User: The target is a PIN domain ribonuclease of the VapC toxin family, from Acidobacteriota. Its site is a mostly helical surface mixing hydrophobic and acidic side chains.

Target sequence: MSKWVLDSSAILAALQGEPGAERVEAVIGNSQASAVNIAEVFTKLAEAGQLNKHVLDDFYSLGIEIIDFDTDQARKTAELRPVTKHLGLSLGDRSCLALAMLTKATAVTADGAWKKITFCKVDVIR

Starting minibinder: LKEIDEILAEAEELESKFLSGEISEEEFVKRMFALIKRAKEYAAKSDEEKAPEFKSFPIFLFLYRMKVKRKKREIERRQ

In silico complex, binder last:
């Protein structure tokens, strides 16, 4: 059972060696991520011309448990909109938080706006 | 592309030292992050249109490091 749910910015920080990458690397082999956030990460790879079989095989071996986006998550994601509206969180951001709440895990992000979140545990990596 | 070749050679040397136990995992990770920093600095100076692979080099080094760490665990499991 994974204690951490990674959002897209945390995963990208690790992939690109941005500030806080070391903290993500420490937990990445025992983490989960919503398929919505994985789609965002893969979109960035595709835009950079890097979404190919070799990169994907290596990515899958990192140990991130990719969690399908189901109807319970969809409802929780929607319910988070009113309480996060002032933070400007995207659908992907709320999908990450919804998964973290449903699994009682800590959400891991590179986005400092999440420091204001009080309804679940959040680790801001920088 | 001399800088990229030098970074790759150093990464291979660090892998060898780590797998043999000459350096700790902490030291391996620290020095691999220094290589990523060098790669990013070099990419910032380079003409992206002539050598676009420089933008992807940090991702390559990250995935490489994670593969090396996994290989180390497999070696330790066999012993």
């Amino acid at each position: 059972m994974s204690k951490w749910v990674l959002d897209s910015s945390a995963i990208l920080a690790a992939l690109q060696g941005e500030p806080g990458a070391e903290r993500v690397e420490a937990v990445i082999g025992n983490s989960q991520a919503s398929a919505v956030n994985i789609a965002e990460v893969f979109t960035k790879l595709a835009e950079a011309g890097q979404l190919n079989k070799h990169v994907l095989d290596d990515f899958y071996s990192l140990g991130i448990e990719i969690i399908d986006f189901d109807t319970d998550q969809a409802r929780k994601t929607a319910e988070l909109r009113p309480v996060t509206k002032h933070l400007g969180l995207s659908l992907g951001d709320r999908s990450c938080l919804a998964l973290a709440m449903l699994t009682k895990a800590t959400a891991v992000t590179a986005d400092g706006a999440w420091k204001k979140i009080t309804f679940c545990k959040v680790d801001v990596i920088r | 592309l001399k800088e990229i070749d030098e970074i790759l050679a150093e990464a291979e040397e660090l892998e060898s030292k780590f797998l043999s136990g000459e350096i700790s995992e902490e030291e391996f990770v620290k020095r691999m992050f220094a290589l990523i920093k060098r790669a990013k600095e070099y990419a910032a100076k380079s003409d992206e249109e002539k050598a676009p692979e420089f933008k992807s080099f940090p991702i390559f080094l990250f995935l490489y490091r994670m593969k090396v760490k996994r290989k180390k665990r497999e070696i330790e499991r066999r012993q």

How do they meet?

Advisor: The binder's third helix lays Ile59, Phe62, Leu63 and Met66 over a patch including target Leu15 and Leu62, with salt bridges to target Glu25 and Asp58. Its second helix adds Phe33 and Lys40. All structures and outcomes here are computed predictions, without experimental testing. Each candidate mutates the parent sequence, the best binder so far.

User: What does phenylalanine 18 to leucine do?

Advisor: Phe18, in the binder's first helix, has no steady target contact. The predicted effect is negative, and no reliable pose emerges. The ring may support the binder's own fold.

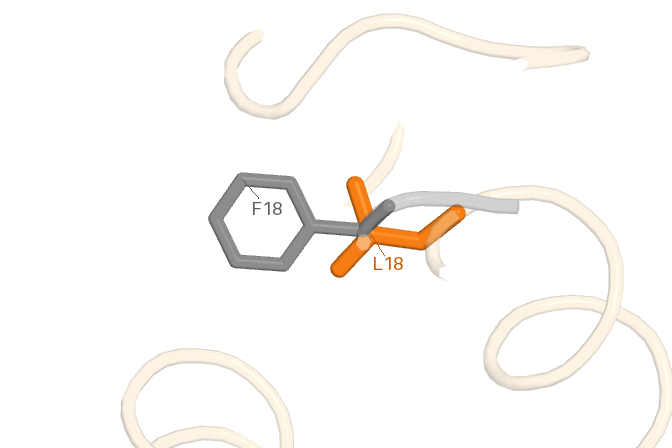
Phenylalanine 18 to leucine, with the old side chain gray and the new orange; target residues, blue in close-ups, are too distant to appear. Each close-up shows one of several predicted models, with close polar atoms joined by dashes; the text follows the consensus of the predictions, so the two can differ.

User: What about valine 29 to isoleucine, serine 56 to aspartate and proline 58 to isoleucine together?

Advisor: Binder Val29, in the second helix, grazes target Glu25, while Ser56 and Pro58, in the third, rest against target Gln50 and Gln16. This candidate is inferior by the score. Its placement is uncertain, and no single mutation can be blamed.

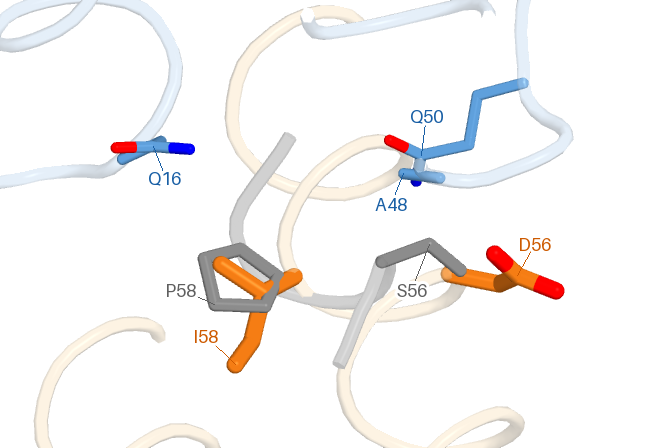
Serine 56 to aspartate and proline 58 to isoleucine, overlaid on the parent's pose near target Gln16, Ala48 and Gln50.

User: And phenylalanine 57 to leucine?

Advisor: Phe57 lies in the binder's third helix without lasting target contact. The mutation is predicted to be beneficial and joins the parent sequence. Leucine makes no steady contact either, so the interface doesn't explain the gain.

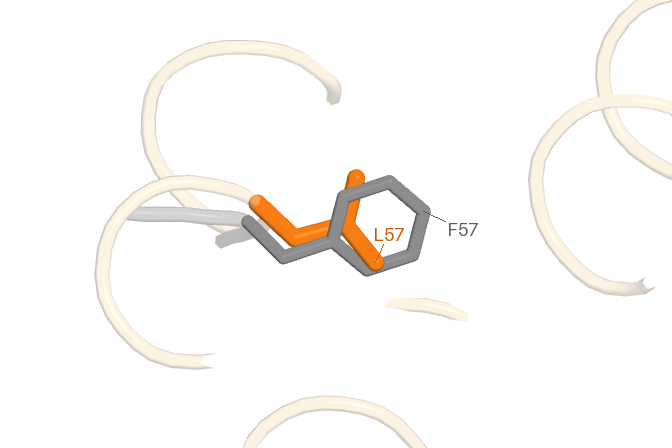
Phenylalanine 57 to leucine, with no target residue near enough to draw.

User: How does lysine 69 to isoleucine fare?

Advisor: Binder Lys69 forms a salt bridge with target Glu25. The predicted effect is strongly negative, leaving no dependable pose. Losing that charge pair is a likely cause.

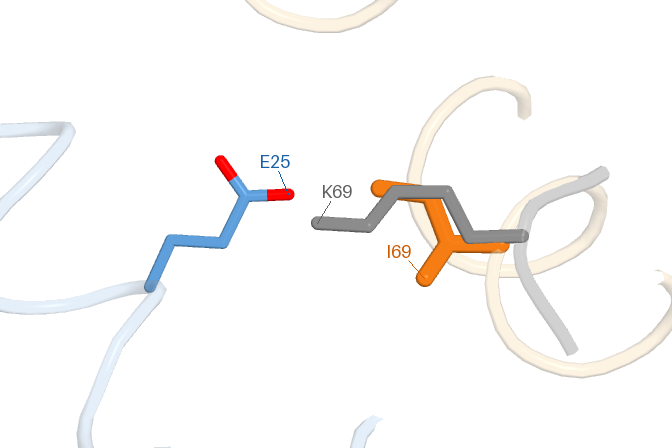
Lysine 69 to isoleucine beside target Glu25.

User: What about proline 58 to glutamate with methionine 66 to lysine?

Advisor: Binder Pro58 meets target Gln16, and Met66 lies against target Glu25 and Leu62. The pair is far inferior by the score and cannot be placed confidently. Burying charge against a leucine could be costly, though neither mutation is isolated.

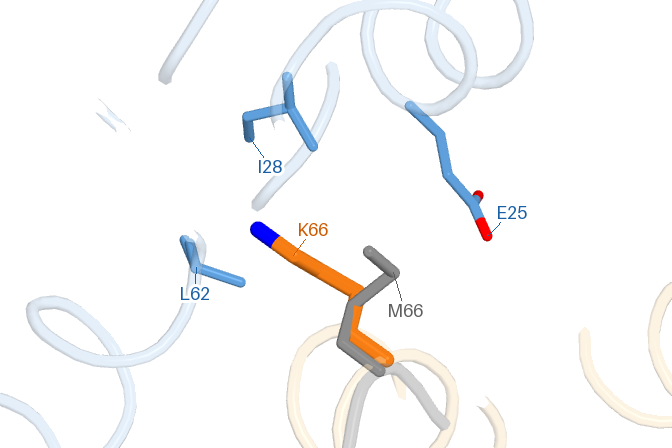
Methionine 66 to lysine, overlaid on the parent's pose near target Glu25, Ile28 and Leu62.

User: And arginine 70 to lysine?

Advisor: Binder Arg70 hydrogen-bonds to the backbone of target Ser61. Lysine is superior by the score and is carried forward. It keeps the charge but only brushes Ser61, so the contacts offer no clear reason.

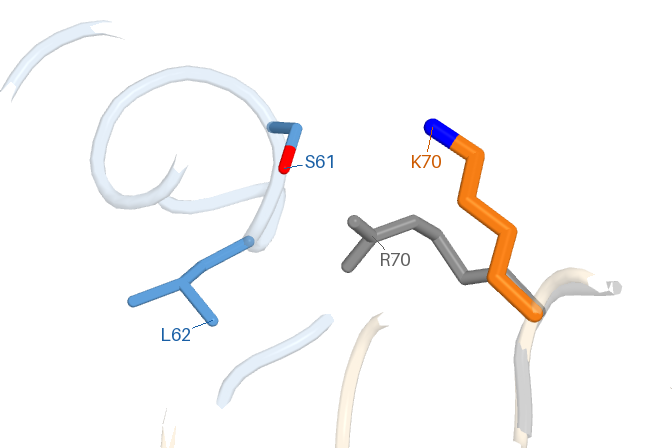
Arginine 70 to lysine near target Ser61 and Leu62.

User: What happens with methionine 66 to leucine?

Advisor: Binder Met66 sits against target Glu25 and Leu62. The mutation is predicted to be deleterious. Leucine keeps both partners, but the pose shifts. Binder Phe33 trades target Ala21 and Glu22 for Gly17, and Lys40 loses its hydrogen bond to target Gln16, while Ser56 and Ile59 reach target Asn52 and Leu45. The shorter, branched side chain may fit only if the binder moves.

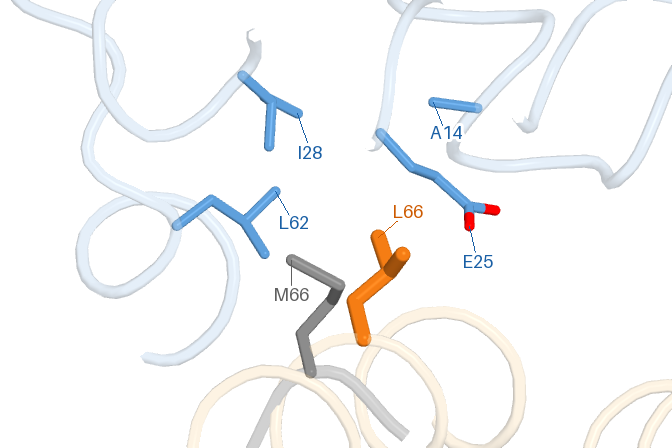
Methionine 66 to leucine among target Ala14, Glu25, Ile28 and Leu62.

User: And proline 58 to phenylalanine?

Advisor: Binder Pro58 leans on target Gln16. By the score, this candidate is much inferior, and its pose is unresolved. An aromatic ring may be too bulky here.

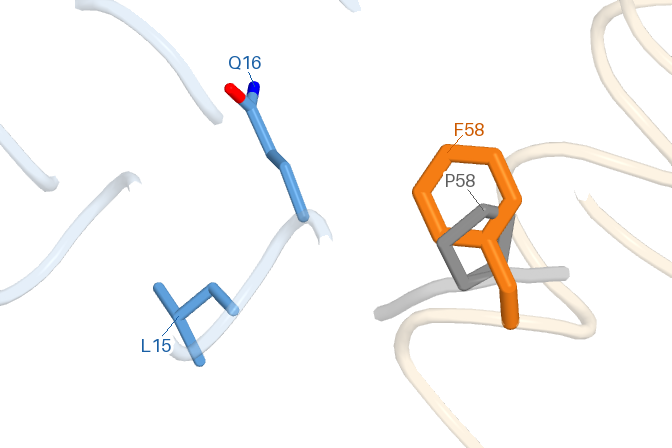
Proline 58 to phenylalanine beside target Leu15 and Gln16.

User: What about lysine 55 to asparagine?

Advisor: Lys55, early in the binder's third helix, just reaches target Gln50. The predicted effect is negative. Asparagine touches it as lightly, so contacts don't explain this; its poorer helix-forming tendency might.

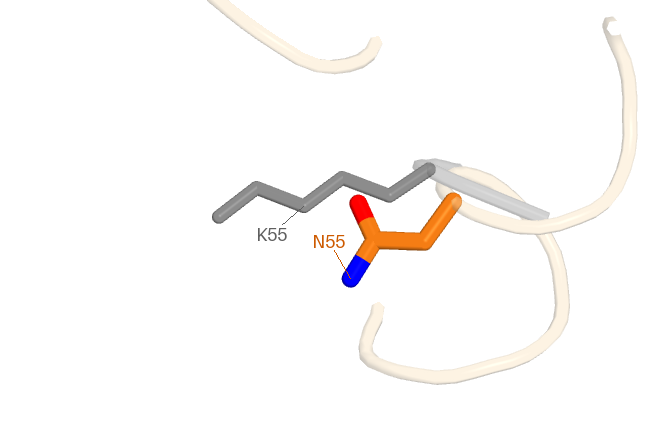
Lysine 55 to asparagine, with no target residue close enough to show.

User: How does arginine 65 to methionine do?

Advisor: Binder Arg65 makes a salt bridge with target Glu25. The mutation is predicted to be highly beneficial and enters the parent sequence. Methionine only skims Glu25, but binder Val29 and Phe33 now settle against that residue, and Lys40 against target Gly17. Removing the large charged group may let the second helix sit closer.

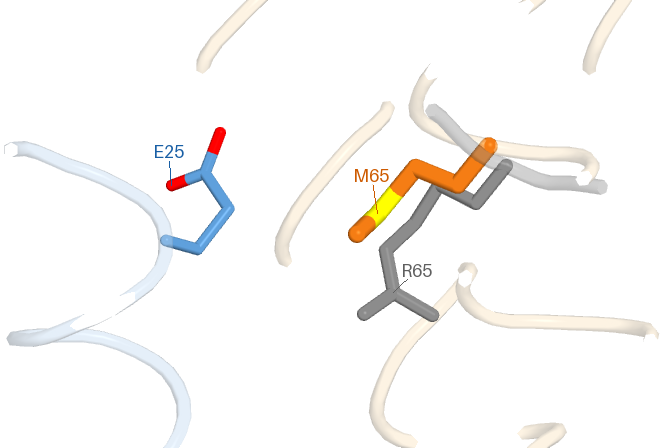
Arginine 65 to methionine beside target Glu25.

User: And phenylalanine 33 to arginine with methionine 66 to leucine?

Advisor: Binder Phe33 covers target Ala21, Glu22 and Glu25, while Met66 contacts target Leu62. The predicted effect is sharply negative, with no trustworthy pose. Despite the nearby acids, arginine may be a poor substitute for the ring's packing, though the leucine, deleterious alone earlier, could share the blame.

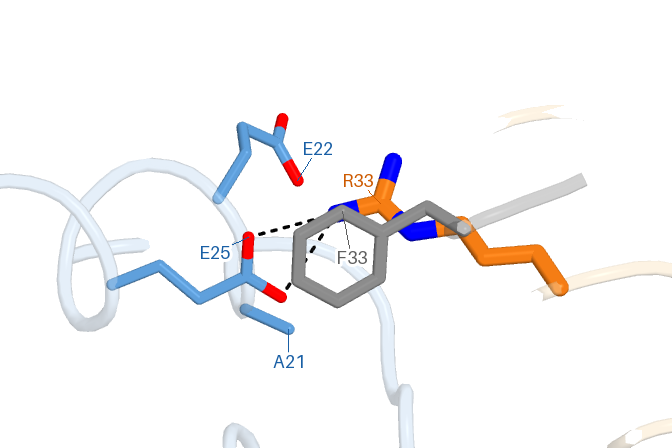
Phenylalanine 33 to arginine near target Ala21, Glu22 and Glu25.

User: What does valine 29 to isoleucine do alone?

Advisor: Binder Val29 now rests on target Glu25. The mutation is predicted to be neutral, so the parent sequence stays. Isoleucine makes the same contact, its extra carbon apparently adding little.

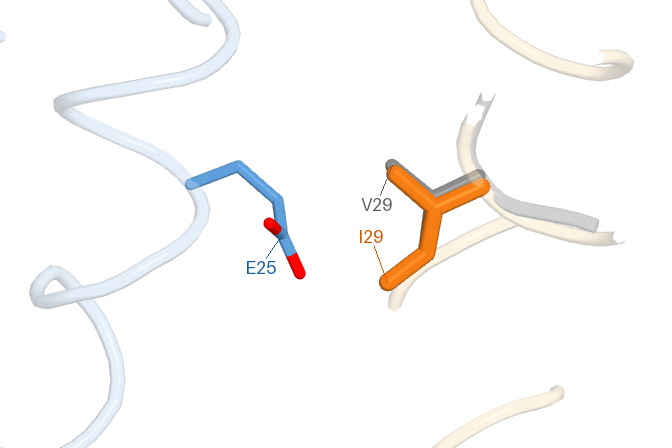
Valine 29 to isoleucine beside target Glu25.

User: And lysine 55 to glutamate?

Advisor: The backbone of binder Lys55 hydrogen-bonds to target Gln50. The candidate is about level by the score and isn't kept. The bond persists, and binder Ile59 gains contact with target Gln16. A backbone bond plausibly tolerates the reversed charge.

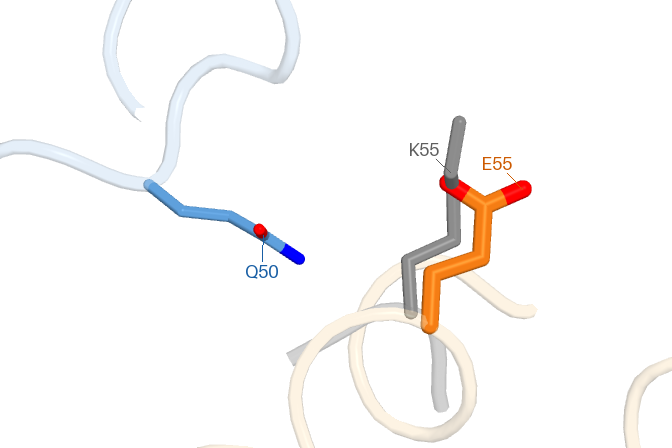
Lysine 55 to glutamate beside target Gln50.

User: On this parent sequence, what about valine 29 to isoleucine, serine 56 to aspartate and proline 58 to isoleucine?

Advisor: Binder Val29 contacts target Glu25, Ser56 grazes target Gln50, and Pro58 skims target Leu15 and Gln16. The predicted effect is positive, and all three are kept. Ile29 and Asp56 make similar contacts, while Ile58 packs against Gln16. Binder Leu63 gains target Leu15 and Lys70 bonds to the backbone of target Ser61, though Phe62 loses target Leu62.

The same trio is inferior on the starting sequence, so its value seems to depend on one or more of binder Leu57, Met65 and Lys70.

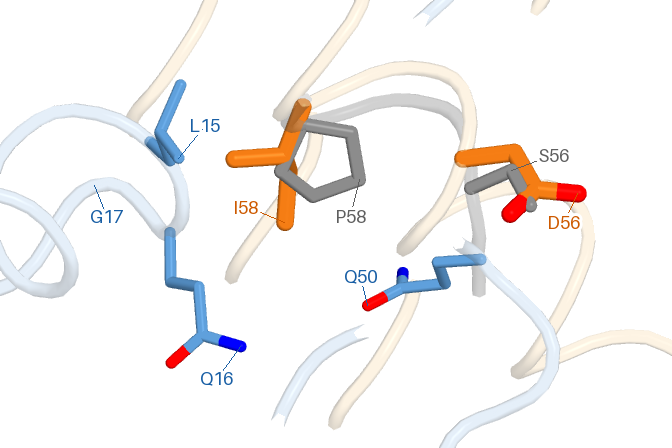
Proline 58 to isoleucine and serine 56 to aspartate near target Leu15, Gln16, Gly17 and Gln50.

User: And proline 52 to lysine with lysine 55 to glutamate?

Advisor: Binder Pro52 has no steady target partner, and Lys55 lightly touches target Gln50. Superior by the score, this candidate becomes the parent sequence. Lys52 brushes target Ala48, Gly49 and Gln50, Glu55 still grazes Gln50, and binder Ile59 loses target Leu15. These contacts explain little. Opposite charges a turn apart might steady the third helix, but neither mutation is tried alone on this parent.

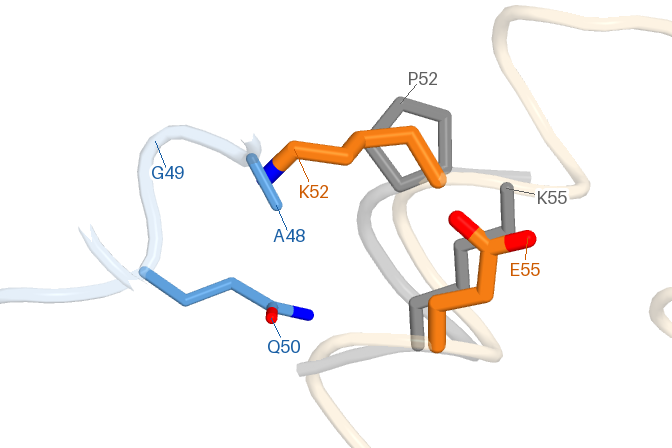
Proline 52 to lysine and lysine 55 to glutamate near target Ala48, Gly49 and Gln50.

User: What about isoleucine 29 to aspartate, phenylalanine 33 to methionine and glutamate 55 to leucine?

Advisor: Binder Ile29 meets target Glu25, Phe33 spans target Ala21, Glu22 and Glu25, and Glu55 grazes target Gln50. The combination is predicted to be strongly deleterious. Asp29 puts negative charge beside Glu25, Met33 retains only Glu22, and Leu55 just reaches Gln50. Binder Lys40 and Lys70 lose their hydrogen bonds to the target backbone. Repulsion and reduced packing probably both contribute.

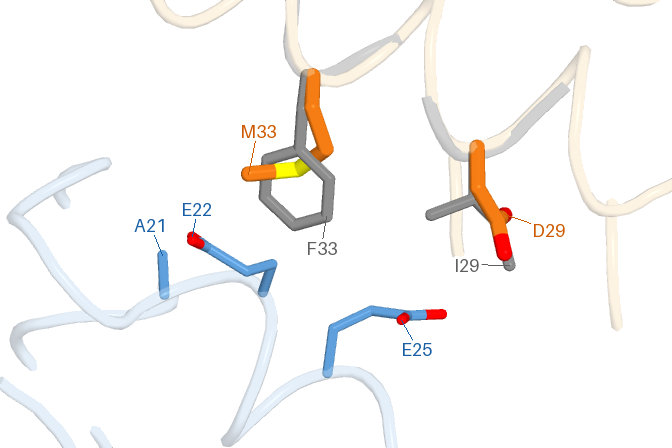
Phenylalanine 33 to methionine and isoleucine 29 to aspartate near target Ala21, Glu22 and Glu25.

User: Which design is best overall?

Advisor: The one carrying Ile29, Lys52, Glu55, Asp56, Leu57, Ile58, Met65 and Lys70. It is far superior to the start by the score, with a confidently predicted interface.

Final sequence: LKEIDEILAEAEELESKFLSGEISEEEFIKRMFALIKRAKEYAAKSDEEKAKEFEDLIIFLFLYMMKVKKKKREIERRQ

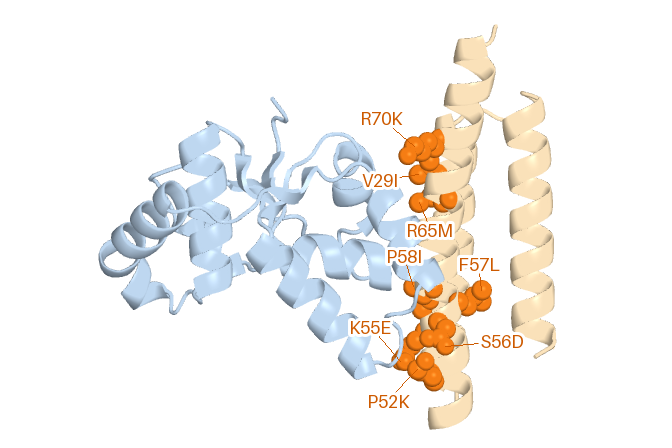
The final complex, with the target pale blue, the binder pale orange and side chains differing from the start as orange spheres.

User: What does this target want from a binder?

Advisor: The predictions favor a hydrophobic face on the third helix, with Phe62, Leu63 and a flexible Met66 covering the patch around target Leu15 and Leu62. Beside them, binder Ile58 meets target Gln16, and Asp56 and Ile59 meet target Gln50. On the second helix, they favor an aromatic Phe33 and valine or isoleucine at 29, both against target Glu25.

Lysines suit the rim: binder Lys40, Lys67 and Lys69 pair with target Glu18, Asp58 and Glu25, and Lys70 bonds to the backbone of target Ser61. Not every salt bridge helps, since methionine is strongly favored over arginine at binder position 65.

The predictions disfavor isoleucine at binder position 69, phenylalanine at 58, asparagine at 55 and leucine at 18 or 66. Less certainly, because the evidence comes from combined mutations, they argue against an acid at 29, a charge at 66 and losing the ring at 33.